Redesigning a minibinder against a MarR family regulator

The target was a MarR family winged helix-turn-helix transcriptional regulator from Actinoalloteichus, possibly a single domain of it. The site spanned two short helical stretches and the loop between them, along with a nearby strand and the end of the chain. A structure prediction model supplied every structure and every effect reported here, and nothing was measured.

Target sequence: MPLDVAVGARAVSAEPWVMWETLIAAVQRWTVQPADALRNCHGISVYDYRLLRLLARAPQPMRKAIANTALDLPPRSLDHSVVRLADRGYLTVTGRGSGKRLALTDLGIEFLEAVVETLRSATADSLAGTSLAPGDRAVLISLLNRLRR

Starting binder, 94 residues: SEEEEKKRKKAQKKFKAALKKYRDILEKGDPSPSAKNLLYMVFDNAEDMVDNYSVDDIEKQGEKLINFIKDVIDDPELIEKFKKAYEDFLKKLQ

In silico complex, binder last:
């Protein structure tokens, strides 16, 4: 009787669900420090940051439906971010219903610049205790972009 | 002034022409359905807003648009077609 079954039974080390679980755990750990920095230094959430960043990098005024599609946030989370950021003067809301549009204000641009500086520091601190080299970061970014499509 | 208004209308017309080229590139390309949908929404929004753009807005919003396209599209050949259309748009604004 051949022993090819026992020899060929090498454990699968790169199974898709193992990769998925590893990614989930890494993301959950990775986001703690930046999220805490955003809350403590600026009083905003990661969702607030993502909306500000989108508005800064995309054509404006922007239909809210575009923000919802681009950010893939729960609708209630987007609505809360819009209200909070508008109350602070960082964005304006025009129109109603499906015609509602968002635009970043000059004050919002200045605020986002300060937020980015905080995030630059917080993300660097998060990586300082890891074994990831700068070259590893570039490879990881490339792979994650291919995963996003 | 009338001269400034003519300048603005001319720039807006060039922006609309760039959008038309972008729609053609997107229609003939083969990006993911979600990327196509998102970019059509963005192009529609930009077309709706262009008549409100100042001359300074035209260049600024055009740059934001090409950068957004590059963030959404992961195909280098398709990105290059969009970049060439953008470069042509910038030359026509001169």
């Amino acid at each position: 009787m051949p022993l090819d079954v026992a020899v060929g039974a090498r454990a699968v080390s790169a199974e898709p669900w193992v990769m998925w679980e590893t990614l989930i755990a890494a993301v959950q750990r990775w986001t703690v420090q930046p999220a805490d920095a955003l809350r403590n230094c600026h009083g905003i959430s990661v969702y607030d940051y993502r909306l500000l960043r989108l508005l800064a990098r995309a054509p404006q005024p922007m239909r809210k439906a575009i923000a919802n599609t681009a950010l893939d946030l729960p609708p209630r989370s987007l609505d809360h971010s819009v209200v909070r950021l508008a109350d602070r003067g960082y964005l304006t809301v025009t129109g109603r219903g499906s015609g509602k549009r968002l635009a970043l204000t000059d004050l919002g641009i200045e605020f986002l610049e300060a937020v980015v500086e905080t995030l630059r520091s917080a993300t660097a601190d998060s990586l300082a205790g890891t074994s990831l080299a700068p070259g590893d970061r570039a490879v990881l970014i490339s792979l994650l972009n291919r995963l996003r499509r | 002034s009338e001269e400034e208004e003519k300048k603005r209308k001319k720039a807006q017309k060039k922006f609309k022409a760039a959008l038309k080229k972008y729609r053609d590139i997107l229609e003939k390309g083969d990006p993911s359905p979600s990327a196509k949908n998102l970019l059509y929404m963005v192009f529609d929004n930009a077309e709706d807003m262009v008549d409100n753009y100042s001359v300074d807005d035209i260049e600024k919003q055009g740059e934001k648009l090409i950068n957004f396209i590059k963030d959404v599209i992961d195909d280098p050949e398709l990105i290059e077609k969009f970049k060439k259309a953008y470069e042509d748009f910038l030359k026509k604004l001169q």

The binder met the site mainly through its second and third helices. Each step changed the template, meaning the best design so far, and was compared with it.

Step 1 put threonine in place of Leu65 and glutamate in place of Asp71, and the predicted binding verdict was neutral. Threonine still rested against target Pro59. The longer glutamate kept the salt bridge to target Arg57 and added a backbone hydrogen bond to target Arg149. Both original roles seemed preserved, and the template stayed as it was.

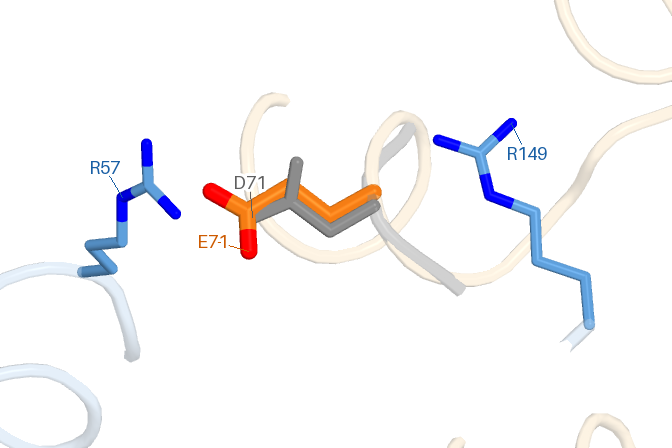
Glutamate in place of binder Asp71 beside target Arg57 and Arg149, with the old side chain gray, the new one orange and target residues blue. In every panel, a dashed line is a polar contact in that particular model; only those that persist from model to model count as bonds in the text.

In step 2, the sequence containing serine in place of Asp44, glutamine in place of Lys64, alanine in place of Leu65 and leucine in place of Phe68 was predicted to bind far more loosely. The model could not place it reliably. Asp44 had no steady contact, but the other three, on the third helix, had covered target Leu54 and Arg57 through Pro59. Shrinking them together may have removed too much packing surface.

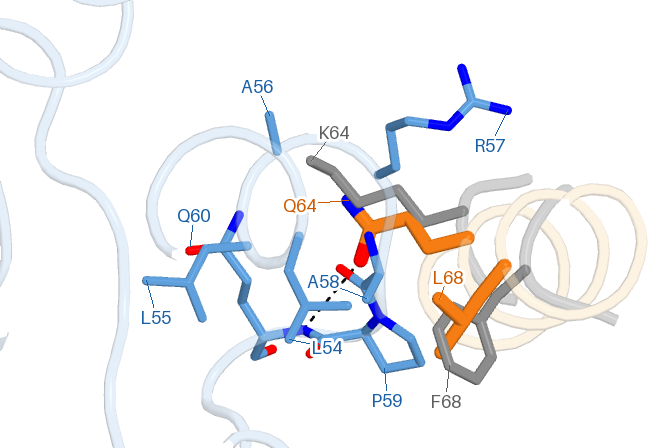
Glutamine in place of binder Lys64 and leucine in place of Phe68, with target Leu54 through Gln60.

For the step 3 variant, with lysine in place of both Asp48 and Tyr53, predicted affinity declined. Lys53 kept the hydrogen bond to the backbone of target Gln60. Lys48 gave up the salt bridge to target Arg101, and binder Asn45 lost its bond to the backbone of target Arg63. A positive charge facing arginine was the likely liability.

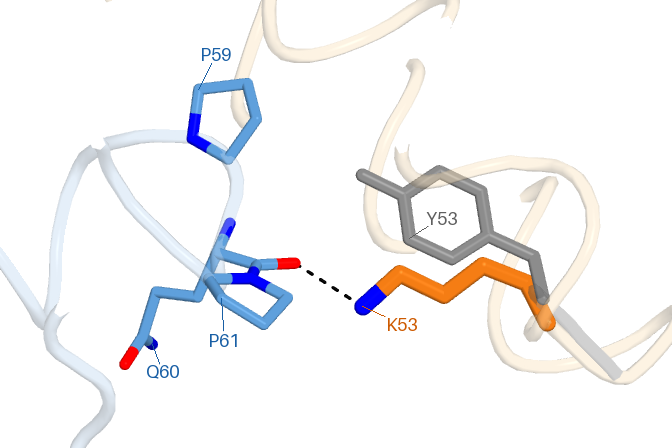
Lysine in place of binder Tyr53, with target Pro59, Gln60 and Pro61.

After step 4 put methionine in place of Val42 and glutamine in place of Met49, the binder was expected to hold the target more tightly than the template did. Met42 kept valine's contacts with target Pro59 and Ile66 and also reached target Met62, while Gln49 lay against target Pro61 and Arg101 as before. The long, flexible methionine may have filled this nonpolar patch better, though it was not tested alone. This design became the template.

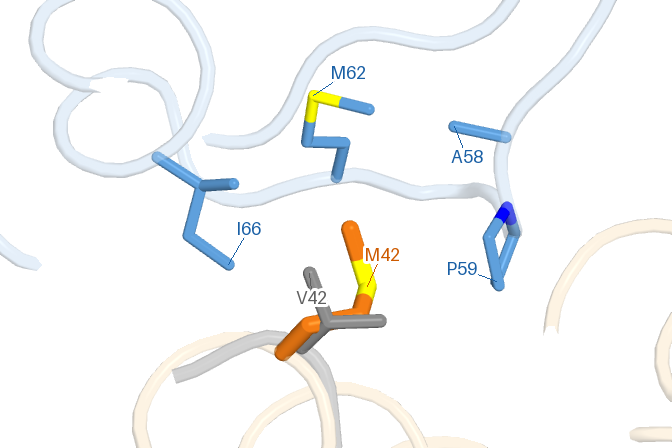
Methionine in place of binder Val42, with target Ala58, Pro59, Met62 and Ile66.

Step 5 put aspartate in place of Asn45, glutamate in place of Lys70, glycine in place of Asp71 and valine in place of Ile73, and predicted binding moved downward. Asp45 formed salt bridges with target Arg63 and Arg101, while binder Asp48 lost its own to Arg101. Gly71 gave up the salt bridge to target Arg57, and glycine also tends to weaken a helix, so it was a plausible culprit. Positions 70 and 73 had only grazed the target.

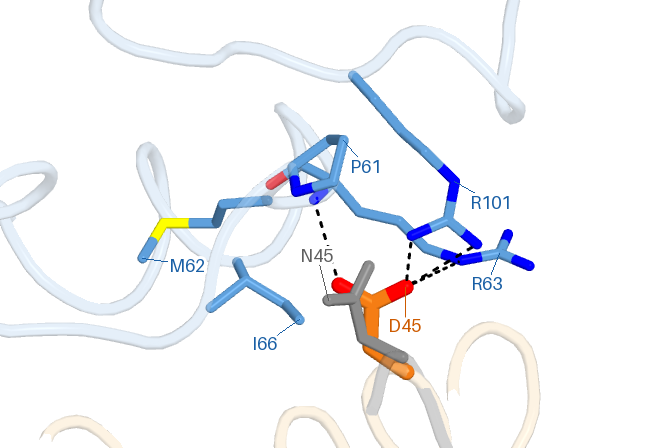
Aspartate in place of binder Asn45, with target Pro61, Met62, Arg63, Ile66 and Arg101.

With tyrosine in place of Asp48 and asparagine in place of Tyr53, step 6 drew an unfavorable predicted verdict. In this template Asp48 paired with both Arg63 and Arg101 of the target, whereas tyrosine merely leaned on Arg101. Asn53 lost a faint contact with the target loop. As in step 3, removing the acid probably mattered, although position 53 had changed both times too.

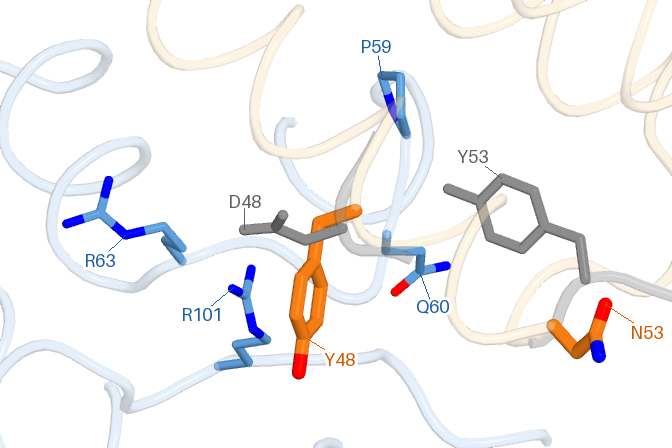
Tyrosine in place of binder Asp48 and asparagine in place of Tyr53, with target Pro59, Gln60, Arg63 and Arg101.

The step 7 sequence, containing methionine in place of Leu38, alanine in place of Leu65 and glutamate in place of both Asp71 and Asp74, bound much more loosely in the model. Met38 kept leucine's contacts, and Glu71 paired with target Arg53 as well as Arg57. However, Ala65 hardly reached target Pro59, and binder Met42 came away from target Met62 and Ile66. The added charge pairing apparently could not offset the lost nonpolar packing.

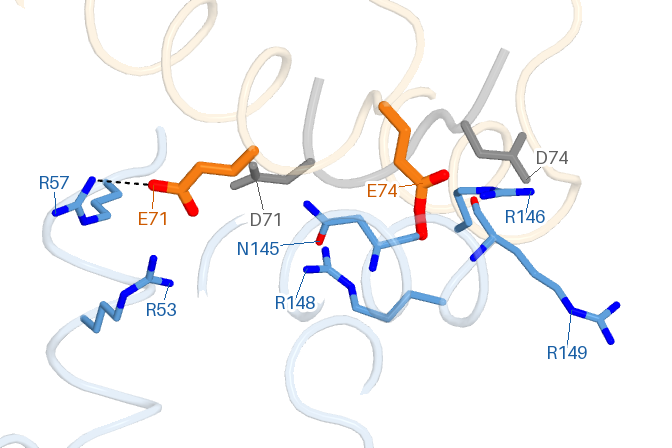
Glutamate in place of binder Asp71 and Asp74, with target Arg53, Arg57, Asn145, Arg146, Arg148 and Arg149.

Step 8 put phenylalanine in place of Leu38, leucine in place of both Met41 and Tyr53, and glycine in place of Asp74. Predicted affinity declined steeply, and no dependable complex emerged. Leu38 and Met41 had fitted against the target helix at Ala65, Ile66, Thr69 and Ala70, and Asp74 against target Arg149. A bulky ring and a branched side chain may have suited that helix poorly, but the cause remained open.

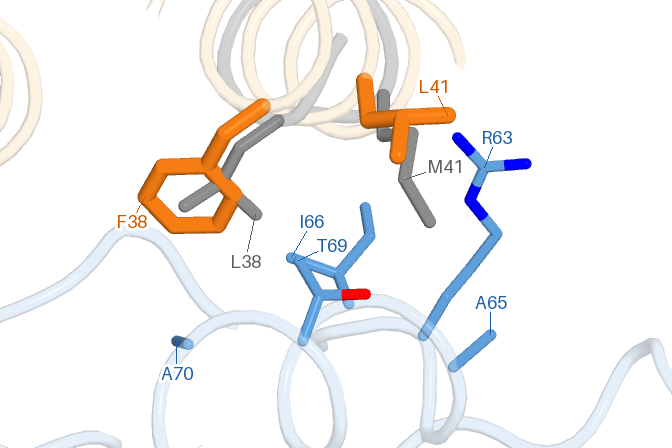
Phenylalanine in place of binder Leu38 and leucine in place of Met41, with target Arg63, Ala65, Ile66, Thr69 and Ala70.

After step 9 put lysine in place of Met42, serine in place of Asn45 and arginine in place of Lys70, the modelled hold was far looser than the template's, and the binder's position was uncertain. Lysine brought a charge to the nonpolar patch that Met42 had covered. Serine was probably too short to reproduce the hydrogen bonds of Asn45 to target Arg101 and the backbone of Pro61 and Arg63. Position 70 had been peripheral.

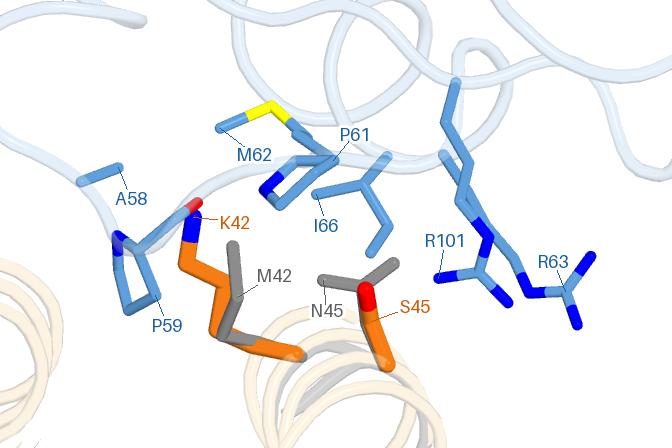
Serine in place of binder Asn45 and lysine in place of Met42, laid onto the template's pose, with target Ala58, Pro59, Pro61, Met62, Arg63, Ile66 and Arg101.

Step 10 put leucine in place of both Lys64 and Phe68, tyrosine in place of Asn67 and threonine in place of Ile73. The direction of predicted binding was downward. Leu64 still lay along target Arg57 through Pro59 but could not donate lysine's hydrogen bond to the backbone of target Ala56. Leu68 kept its contact with target Ala58, and the other two positions were marginal. The missing hydrogen bond offered the clearest explanation.

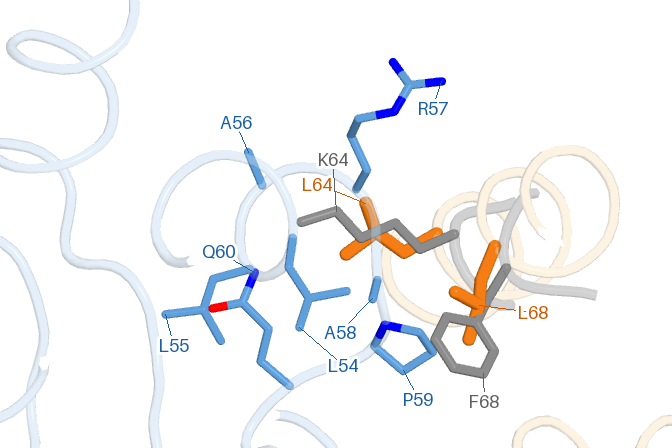
Leucine in place of binder Lys64 and Phe68, with target Leu54 through Gln60.

For step 11, with glutamate in place of Leu38, valine in place of Asn45 and aspartate in place of Ile73, the computed verdict was strongly unfavorable. The prediction settled on no trustworthy arrangement. Glutamate put a charge where leucine had packed on target Thr69 and Ala70, and valine's side chain could form none of asparagine's hydrogen bonds. Either might have sufficed, while Ile73 had only brushed target Arg149.

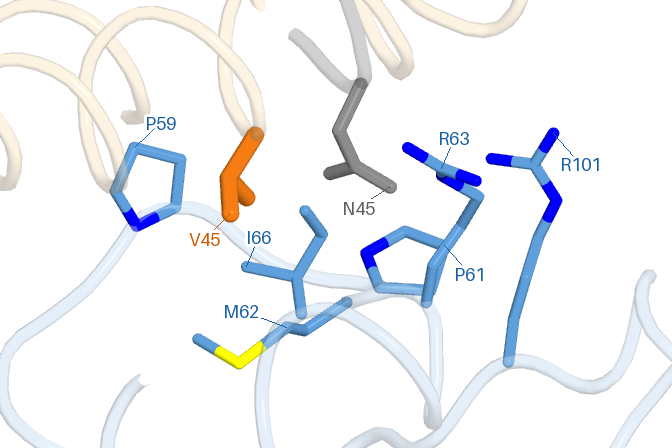
Valine in place of binder Asn45, with target Pro59, Pro61, Met62, Arg63, Ile66 and Arg101.

In step 12, the sequence containing lysine in place of Ser34, asparagine in place of Gln61 and tyrosine in place of Val72 was predicted to bind more tightly. Lys34 turned an unengaged position into a salt bridge with target Asp72. Asn61 kept the hydrogen bond to the backbone of target Gln60 and added packing on Pro59, while Tyr72 skimmed target Leu54, Ala70 and Arg149. The gain may have been shared among them, and all three entered the template.

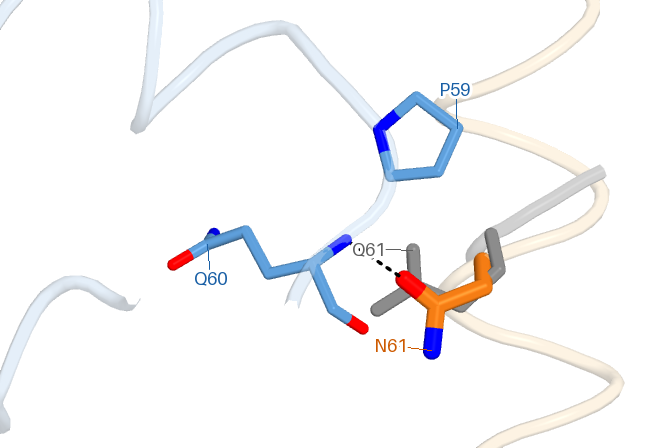
Asparagine in place of binder Gln61, with target Pro59 and Gln60.

For the step 13 variant, with lysine in place of Asp30, serine in place of Ala35, aspartate in place of Asn45 and glutamate in place of Asn52, predicted affinity improved. Asp45 again paired with target Arg63 and Arg101, and binder Gln49 took over its hydrogen bond to the backbone of target Pro61. The other three changes made little or no contact. Several contacts lapsed, including binder Met42 with target Met62 and binder Asp48 with target Arg101. Asp45 had also appeared in step 5, which suggested that the accompanying changes caused that decline, though neither step isolated it. All four changes were carried forward.

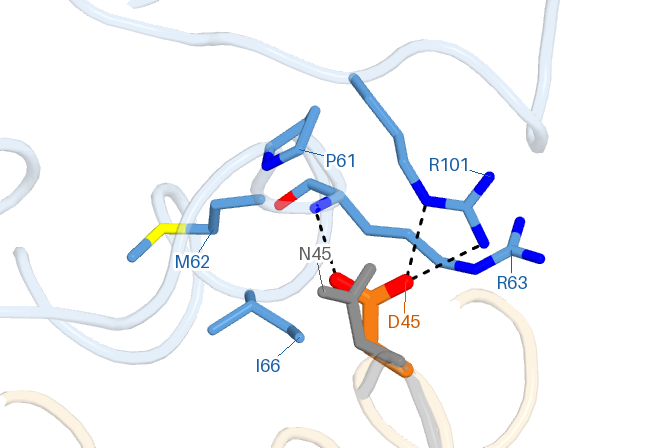
Aspartate in place of binder Asn45, with target Pro61, Met62, Arg63, Ile66 and Arg101.

After step 14 put valine in place of Met41 and tryptophan in place of Phe68, the binder was expected to hold on more loosely than the template. Trp68 reached beyond target Ala58 to Leu54, Met62 and Ala70, but the short Val41 kept only target Ile66, losing Ala65 and Thr69. Either that loss outweighed the broader contact, or the larger ring fitted awkwardly.

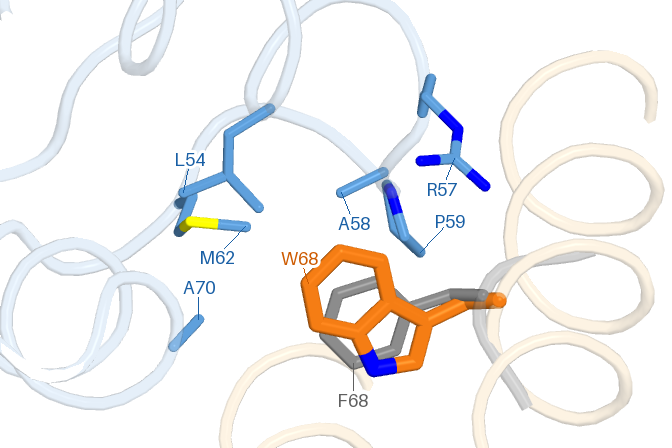
Tryptophan in place of binder Phe68, with target Leu54, Arg57, Ala58, Pro59, Met62 and Ala70.

Step 15 put glutamate in place of Asp71 and valine in place of Ile73, and predicted binding stayed about level. Glu71 reproduced the salt bridges to target Arg57 and Arg148, while Val73 lost a backbone hydrogen bond to target Arg149. As in step 1, either acid seemed to serve at position 71. The template was retained.

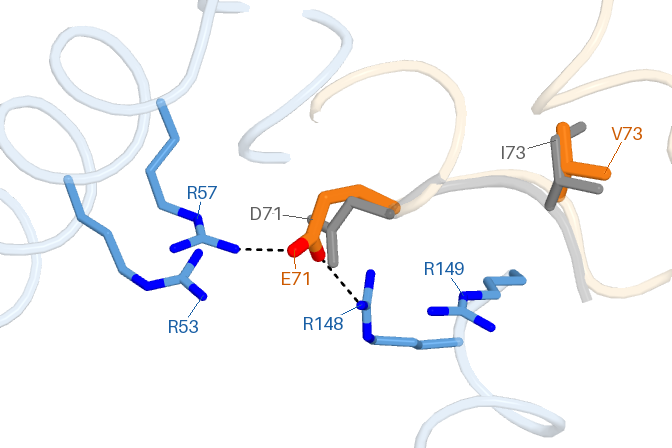
Glutamate in place of binder Asp71 and valine in place of Ile73, with target Arg53, Arg57, Arg148 and Arg149.

The best design overall came from step 13 and combined the changes of steps 4, 12 and 13. Its modelled interface was confident, and its predicted binding was far better than the starting design's.

Final binder: SEEEEKKRKKAQKKFKAALKKYRDILEKGKPSPKSKNLLYMMFDDAEDQVDEYSVDDIEKNGEKLINFIKDYIDDPELIEKFKKAYEDFLKKLQ

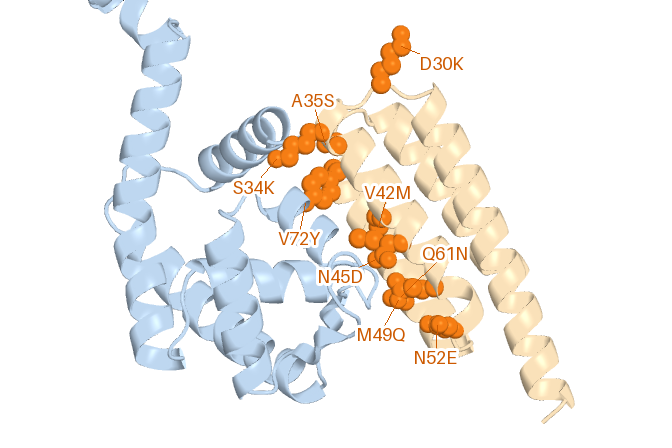
The whole final complex, with the target pale blue, the binder pale orange and the side chains that differ from the start as orange spheres.

Although changes always came in groups, the predictions favored a nonpolar center ringed by matched charges. Binder Leu38, Met41 and Met42 covered the target helix around Ile66 and Thr69, while Leu65 and Phe68 covered target Pro59 and Ala58. Acids at binder positions 45 and 48 suited target Arg63 and Arg101, and those at 71 and 74 suited target Arg57, Arg148 and Arg149. Binder Lys34 answered target Asp72, and Gln49, Asn61 and Lys64 hydrogen-bonded to the target backbone from Ala56 to Pro61. The predictions disfavored designs with a charge at binder position 38 or 42, valine at 41, serine or valine at 45, alanine at 65, no lysine at 64, or no acid at 48 or 71.